The target is a Nudix hydrolase domain-containing protein from Hymenoptera.

Target sequence: MILRTIRRKAESFLPLSLWLKSQRKLSTTELAQLTPEAILNDQVRAACIKRLKLISLTKKSGNDASQAAVLVPLCMHNGKLGLLYTLRSNKVSMNRGQVSFPGGKKDNNDATLEDTALRETWEELHIPRDTVDVWGSGNLVERKHVSVLPVLGFIGEVDPKSLPVNTHEVEEAFVQPLEKLCDPQFCRYTQFRDNYTLPTYIGGDHKIWGLTAVITHLVMSALVPGVYKHKIAYLKPIRGESEKSSTSSKAQKS

Starting binder: MKTKEELIEILMEIYEKYDLKPYRGKSPDDPNATGRPEETLEFYSEFTVEELEQQIAFLRDILE

Predicted structure:
């Protein structure tokens, strides 16, 4: 009943097909900034990691709770750069089909969280750690009682359908091209009342959401800031998030 | 067992209860972003039943 009423009202708004036609497409200049030649060099690498370390939440992740790491695998697929994701193999129906970067919790044999990311990537995808060109890491991203370190690395040419995935942990791997991650047609947002926004990336093999989408946003904002222009309030600098028009500062005075 | 329509109704109720604002484009201030319930319906209409269940579980986990 309610859905039928909403659908009738939606027919009076701009249809998705017309909205997609109205969206600004990436320019030739913007697309040129996403090529391997434009990105795979020492200057971009150094600037990317510098920016990634400057992007942080307002809170420090100094909690001694579980620490985890993911590899954010930058790769070549079909002549274009993209990020490699996994579709989680899970017996629990509620978590079935979750998209994630390869990674997991630190164990006692890991010297660093980068070692965690590389070990988990090998276990899940059989990508040898000595073939990963690690660029560096960002800041810990807090999720409930787990802190997750995003580690950016270039893994070379990948055919995700040919990867020898560990089928006990991973159902499949897929690549989302950088061009699609930058395209406003393929990003949706949910804004929460606490002034943070969670993205969902669509239009690829699987929908990218949750923490994985947050990490995608952090890395893309650092890697290609001239092309990746999605704005997410949750990830604003502390000063930019200061609630210049907020009434919450007013409520604190009483 | 819930239908796709029932799951989308649950998501719409969650958005209303917690004042969630859906939008598309580059940011909430994109001139084509509306933040209206129709955006939520259109968005979730392309989800499978399994994906809708995951969305409900995810939103309840972070909002409760």

All structures and binding effects here are model predictions, and experiments might show something different.

## Design 1

With Lys26→Tyr/Glu38→Gln in the binder, the modelled interface improves, and this becomes the incumbent. Loop residue 26 keeps its contact with target Pro184 and its backbone hydrogen bond to target Lys231, but no longer holds a positive charge near target Arg24. Removing that repulsion may be the benefit, though the swaps aren't tested separately. In helix 2, Gln38 loses touch with target Lys9 and Ala10.

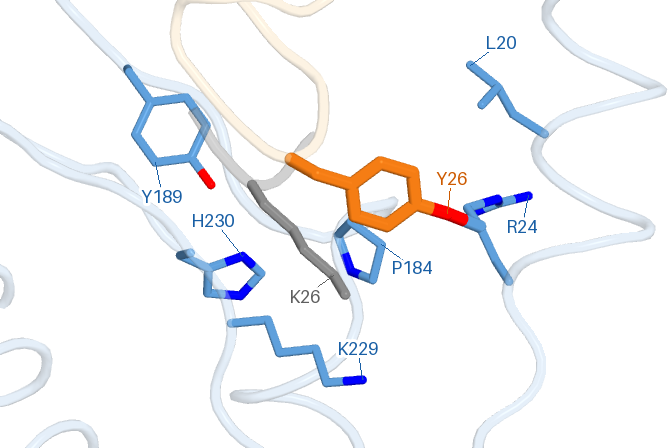
Lys26→Tyr near target Arg24 and Pro184, with the old side chain gray, the new one orange and target residues blue. In every panel, a dashed line is a polar contact in that particular model; the description keeps to bonds found in a majority of the models.

## Design 2

Asn32→Gly/Gln54→Glu scores far below the incumbent, and the binder can't be placed reliably. Gln54, in helix 3, lies against target Trp209 and hydrogen-bonds to the backbone of target Arg96 and Gly97. Glutamate adds charge and can't donate a side-chain hydrogen bond, a plausible mismatch. Asn32 has no stable contact here, although glycine could loosen its loop.

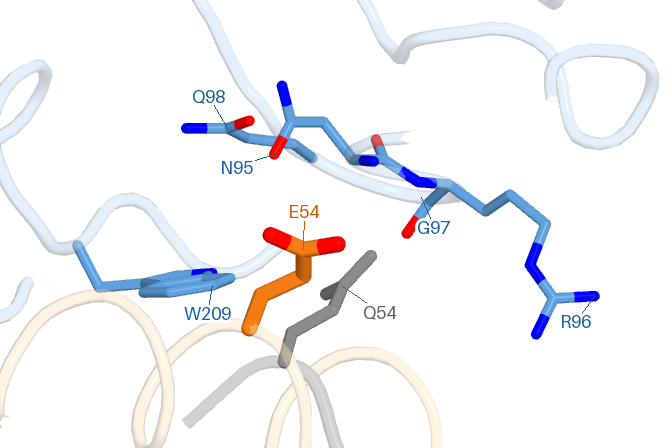
Gln54→Glu beside target Arg96, Gly97 and Trp209.

## Design 3

Pro22→Ile/Glu46→Ala is expected to help greatly, and both swaps carry forward. In the binder's strand, proline only grazes target Tyr189 and Thr190, whereas isoleucine settles against target Arg188 and Thr190. Its branched side chain also suits a strand, so it probably contributes. Ala46, in helix 2, retains the backbone hydrogen bond to target Lys207.

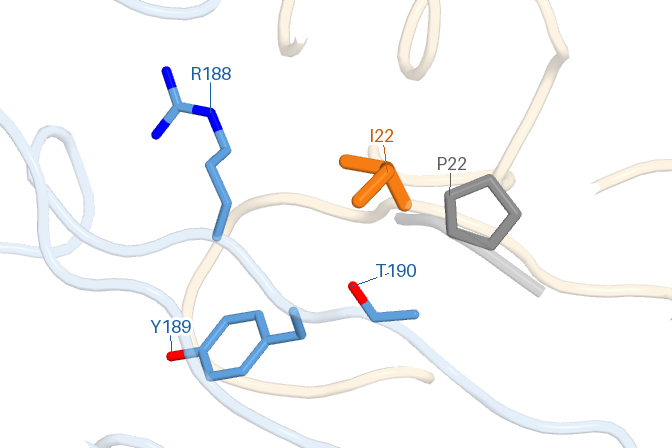
Pro22→Ile alongside target Arg188, Tyr189 and Thr190.

## Design 4

The modelled interface deteriorates sharply with Tyr23→Phe/Glu51→Lys, leaving no trustworthy pose. Glu51, in helix 3, forms a salt bridge with target Lys207, so lysine likely turns attraction into repulsion. Strand residue 23, which rests on target Tyr189 and Gln191 in the incumbent, loses its hydroxyl at an unknown cost.

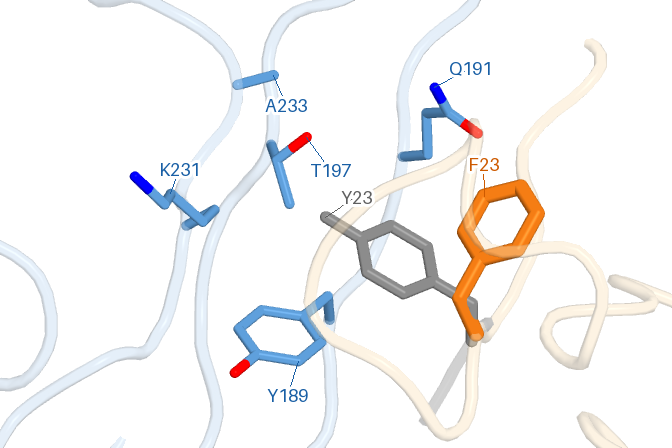
Tyr23→Phe, overlaid on the earlier pose, near target Tyr189 and Gln191.

## Design 5

Leu20→Asn/Arg24→Asn is expected to hurt badly. The binder's Arg24 reaches from a loop to target Leu16, Trp19 and Arg188 and hydrogen-bonds to the backbone of target Leu14. The shorter asparagine keeps none of this. Asn20 still touches target Phe192, but takes over the backbone pairing with target Gln191 from binder Lys21, suggesting that the strand slips as the pose shifts.

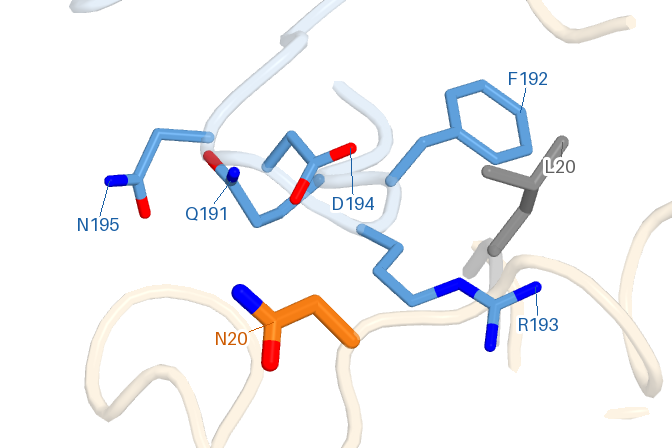
Leu20→Asn near target Gln191 and Phe192, with the old binder overlaid on the new pose.

## Design 6

Tyr23→Asp/Arg36→Asn scores below the incumbent. Asp23 preserves the backbone pairing with target Tyr189 but lacks the ring's packing on that residue and target Gln191. Loop residue 36 also lets go of target Phe13. Both replacements may simply be too short to cover those surfaces.

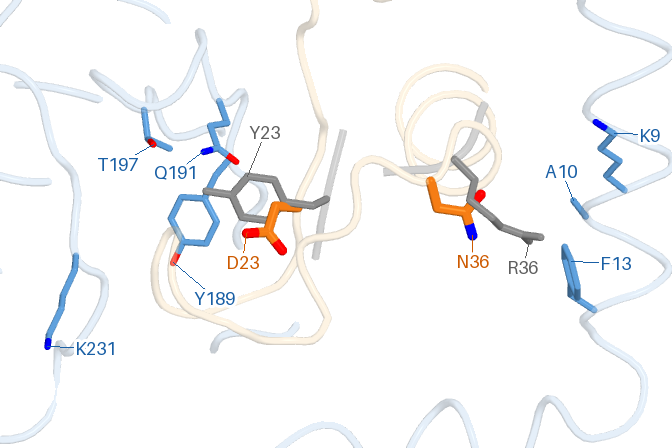
Tyr23→Asp/Arg36→Asn with target Phe13, Tyr189 and Gln191.

## Design 7

With Arg24→Lys/Glu51→Met, the design scores far below the incumbent and its placement becomes uncertain. Lysine keeps the charge but lacks arginine's flat guanidinium group, which may suit the site around target Leu14 and Trp19. Methionine can't form the salt bridge to target Lys207. Either loss could be responsible.

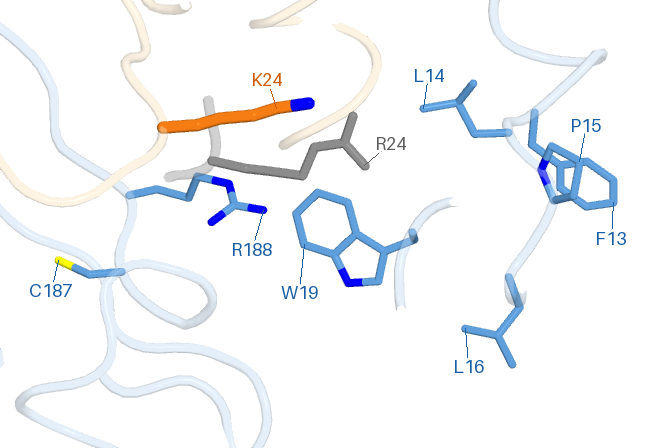
Arg24→Lys near target Leu14, Trp19 and Arg188.

## Design 8

Leu20→Lys/Gln38→Arg makes the modelled interface deteriorate severely, with no dependable pose to inspect. In the incumbent, Leu20 touches target Phe192 and Gln38 now touches target Phe13. Both swaps bring charge to nonpolar contacts, which may be particularly costly where it replaces leucine.

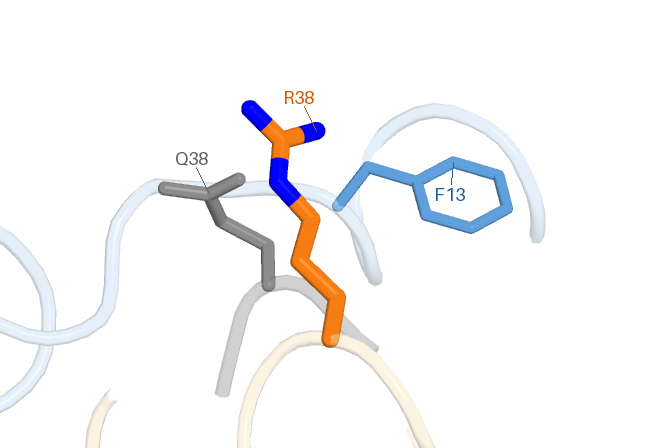
Gln38→Arg beside target Phe13.

## Design 9

Gly25→Asp/Asp61→Asn is expected to hurt. Loop residue 25 loses its backbone hydrogen bond to target Tyr189, perhaps because the turn needs glycine's small size or flexibility. In helix 3, neutral Asn61 gives up the salt bridge to target Lys144. The pose shifts, and binder Ile22 loses its packing too.

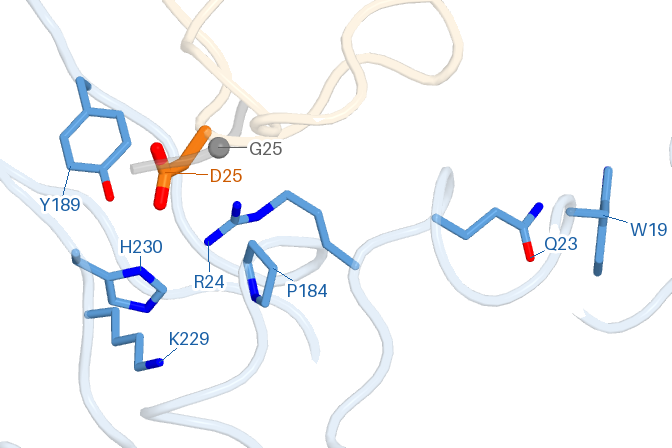
Gly25→Asp near target Trp19, Pro184 and Tyr189.

## Design 10

Lys21→Gln/Tyr26→Gln scores below the incumbent. Strand residue 21 still pairs with the backbone of target Gln191. Gln26 keeps contact with target Pro184, Lys229 and Lys231 and adds a backbone hydrogen bond to target Tyr189, but loses target His230. Tyrosine's broad ring may fill this patch better.

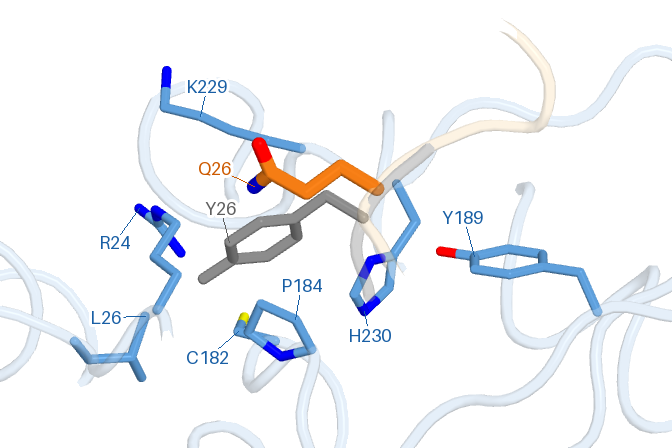
Tyr26→Gln among target Pro184, Lys229 and His230.

## Design 11

Under Asp19→Thr/Ala46→Glu, the modelled interface deteriorates greatly. Loop residue 19 goes from brushing the target to packing against its Thr190, and Glu46 forms a salt bridge with target Lys207. However, the pose moves, stripping binder Ile22 of its packing and binder Tyr15 of its hydrogen bond to target Thr190. Those losses apparently outweigh the local gains.

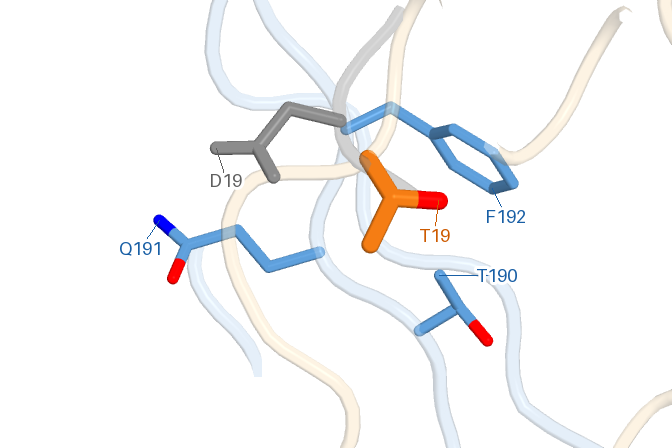
Asp19→Thr near target Thr190, Gln191 and Phe192, with the old binder overlaid on the new pose.

## Design 12

Glu42→Asp/Ile62→Val scores about level with the incumbent, which stays. Both side chains shorten: Asp42, in helix 2, no longer reaches target Leu16, and Val62, in helix 3, only skims target Phe192. These contacts seem dispensable, though new packing between binder Asp61 and target Lys144 may compensate.

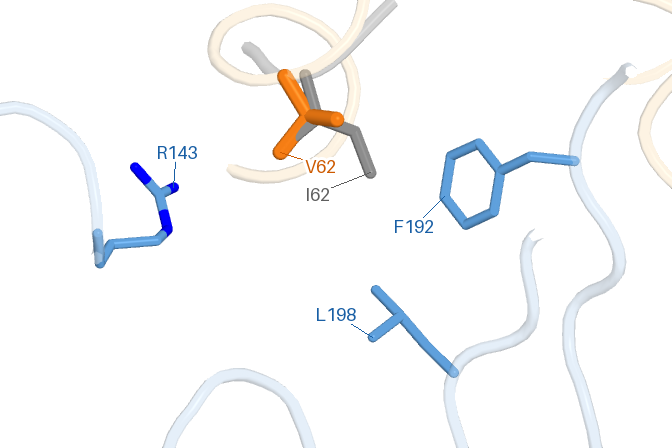
Ile62→Val near target Arg143, Phe192 and Leu198.

## Design 13

Asn32→Phe/Phe47→Trp is expected to hurt considerably. Asn32 touches target Leu14 in the current incumbent, while phenylalanine merely grazes target Lys21 and Ser22. Loop residue 47 stays against target Lys207. Elsewhere, binder Arg24 loses target Leu16 and binder Gln54 loses its bond to target Gly97. Added bulk may disturb the fit, but the contacts don't fully explain so large a drop.

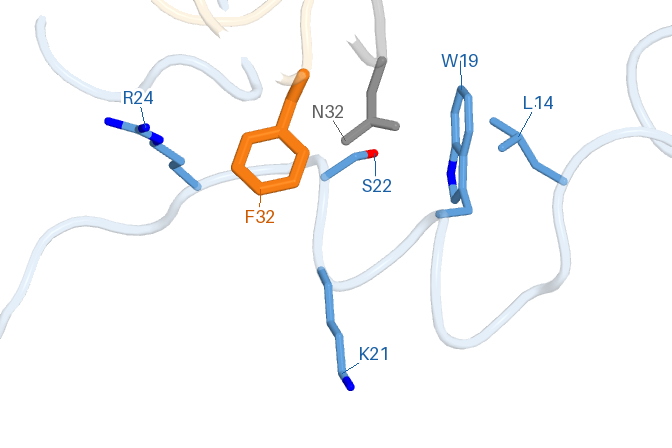
Asn32→Phe near target Leu14, Lys21 and Ser22.

## Design 14

Asp19→Gln/Glu51→Gln scores far below the incumbent. Position 19 makes little contact either way, while Gln51 loses the salt bridge and most of its contact with target Lys207. Glutamine is nearly glutamate's size, so this points to the charge, consistent with the lysine and methionine designs.

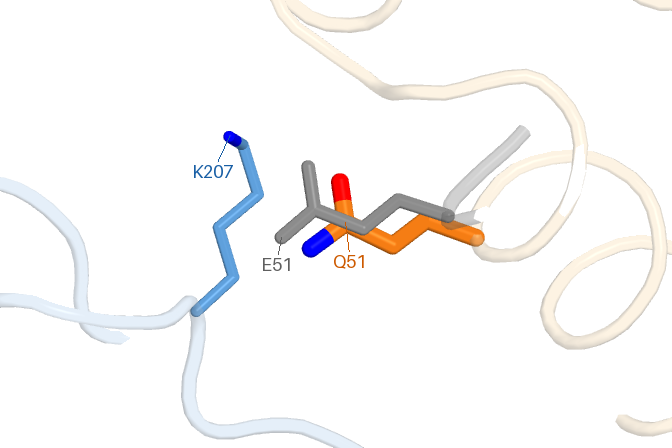
Glu51→Gln beside target Lys207.

## Design 15

Thr34→Ser/Gln54→Asn scores above the incumbent and replaces it. Loop residue 34 has no lasting target contact before or after. Asn54 keeps the packing on target Trp209 and the hydrogen bond to target Arg96's backbone, but drops the one to target Gly97. A shorter amide seems to fit, though these contacts don't explain the gain.

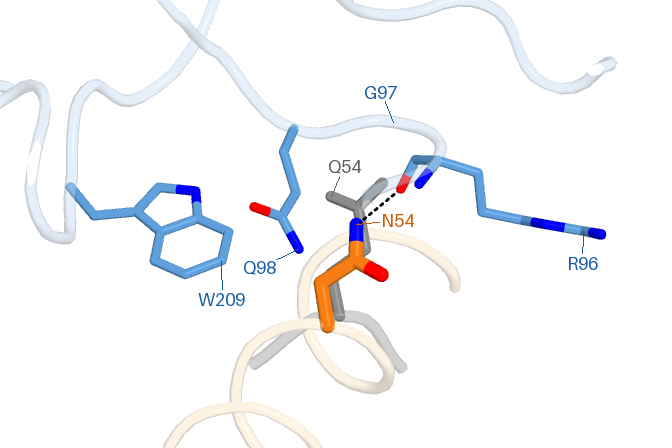
Gln54→Asn beside target Arg96, Gly97 and Trp209.

## Design 16

With Tyr23→Ser/Gly25→Leu, the modelled interface deteriorates. Ser23 retains backbone pairing but loses the packing on target Tyr189 and Gln191, plus a hydrogen bond to the latter. Leu25 loses glycine's bond to target Tyr189. The pose shifts and binder Tyr26 parts from target Pro184 and Lys231, suggesting that these neighbours work as a unit.

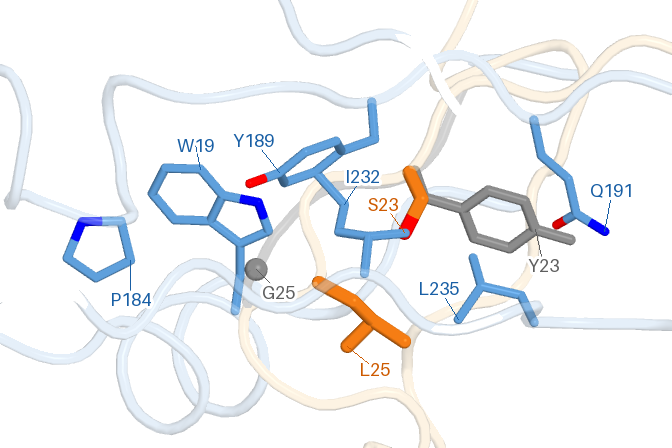
Tyr23→Ser/Gly25→Leu near target Pro184, Tyr189 and Gln191.

## Design 17

Tyr23→Val/Ser27→Pro is expected to hurt. Valine preserves the strand's pairing and packing, but not tyrosine's hydrogen bond to target Gln191. Pro27 loses contact with target Lys231, binder Gly25 and Tyr26 lose their backbone bonds to target Tyr189, and Tyr26 leaves target Pro184. Proline's rigidity may be distorting the loop.

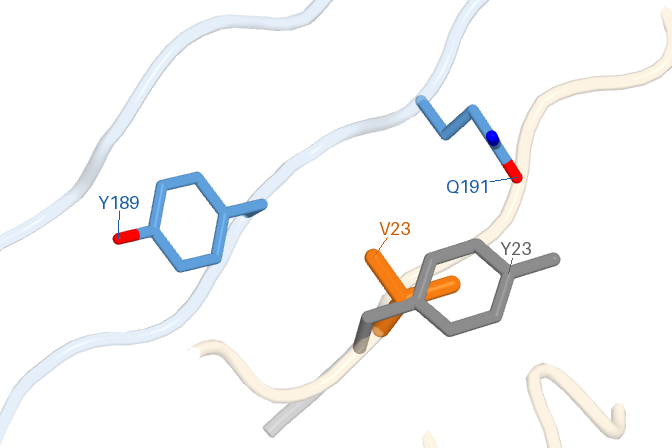
Tyr23→Val against target Tyr189 and Gln191.

## What the predictions favor

The best overall is design 15, which scores far above the start and carries Pro22→Ile/Lys26→Tyr/Thr34→Ser/Glu38→Gln/Glu46→Ala/Gln54→Asn.

Final binder: MKTKEELIEILMEIYEKYDLKIYRGYSPDDPNASGRPQETLEFYSAFTVEELENQIAFLRDILE

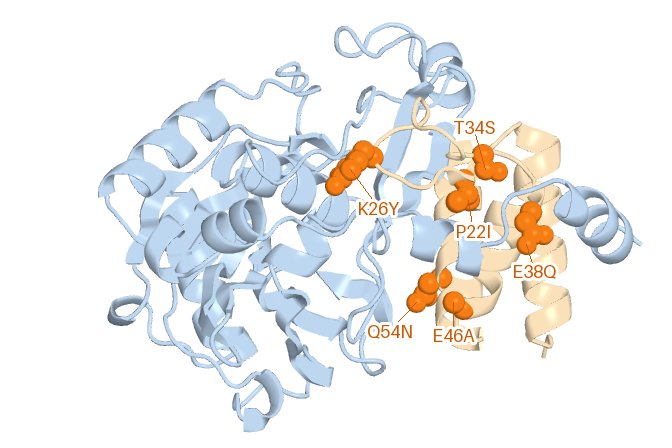
The final complex, with the target pale blue, the binder pale orange and side chains changed from the start as orange spheres.

Because the swaps come in pairs, single-position preferences are inferences. The predictions favor a binder strand at 21–23 paired with target Tyr189 and Gln191, with a branched hydrophobic residue at 22 and tyrosine at 23. The following loop does best with arginine at 24, glycine at 25 and an uncharged aromatic at 26.

Around that segment, binder Leu20, Leu59 and Leu63 cover target Phe192, and binder Phe58 lies on target Leu198 and Trp209, although of these only position 20 is varied. The favored polar groups are an acid at 51 for target Lys207, probably another at 61 for target Lys144, and a neutral amide at 54 for the backbone of target Arg96.

The predictions argue against removing the acid at 51, adding charge at 20 or 54, shrinking 23 or 24, enlarging 25, 32 or 47, and placing proline at 27. They also disfavor new contacts that come at the price of displacing the strand.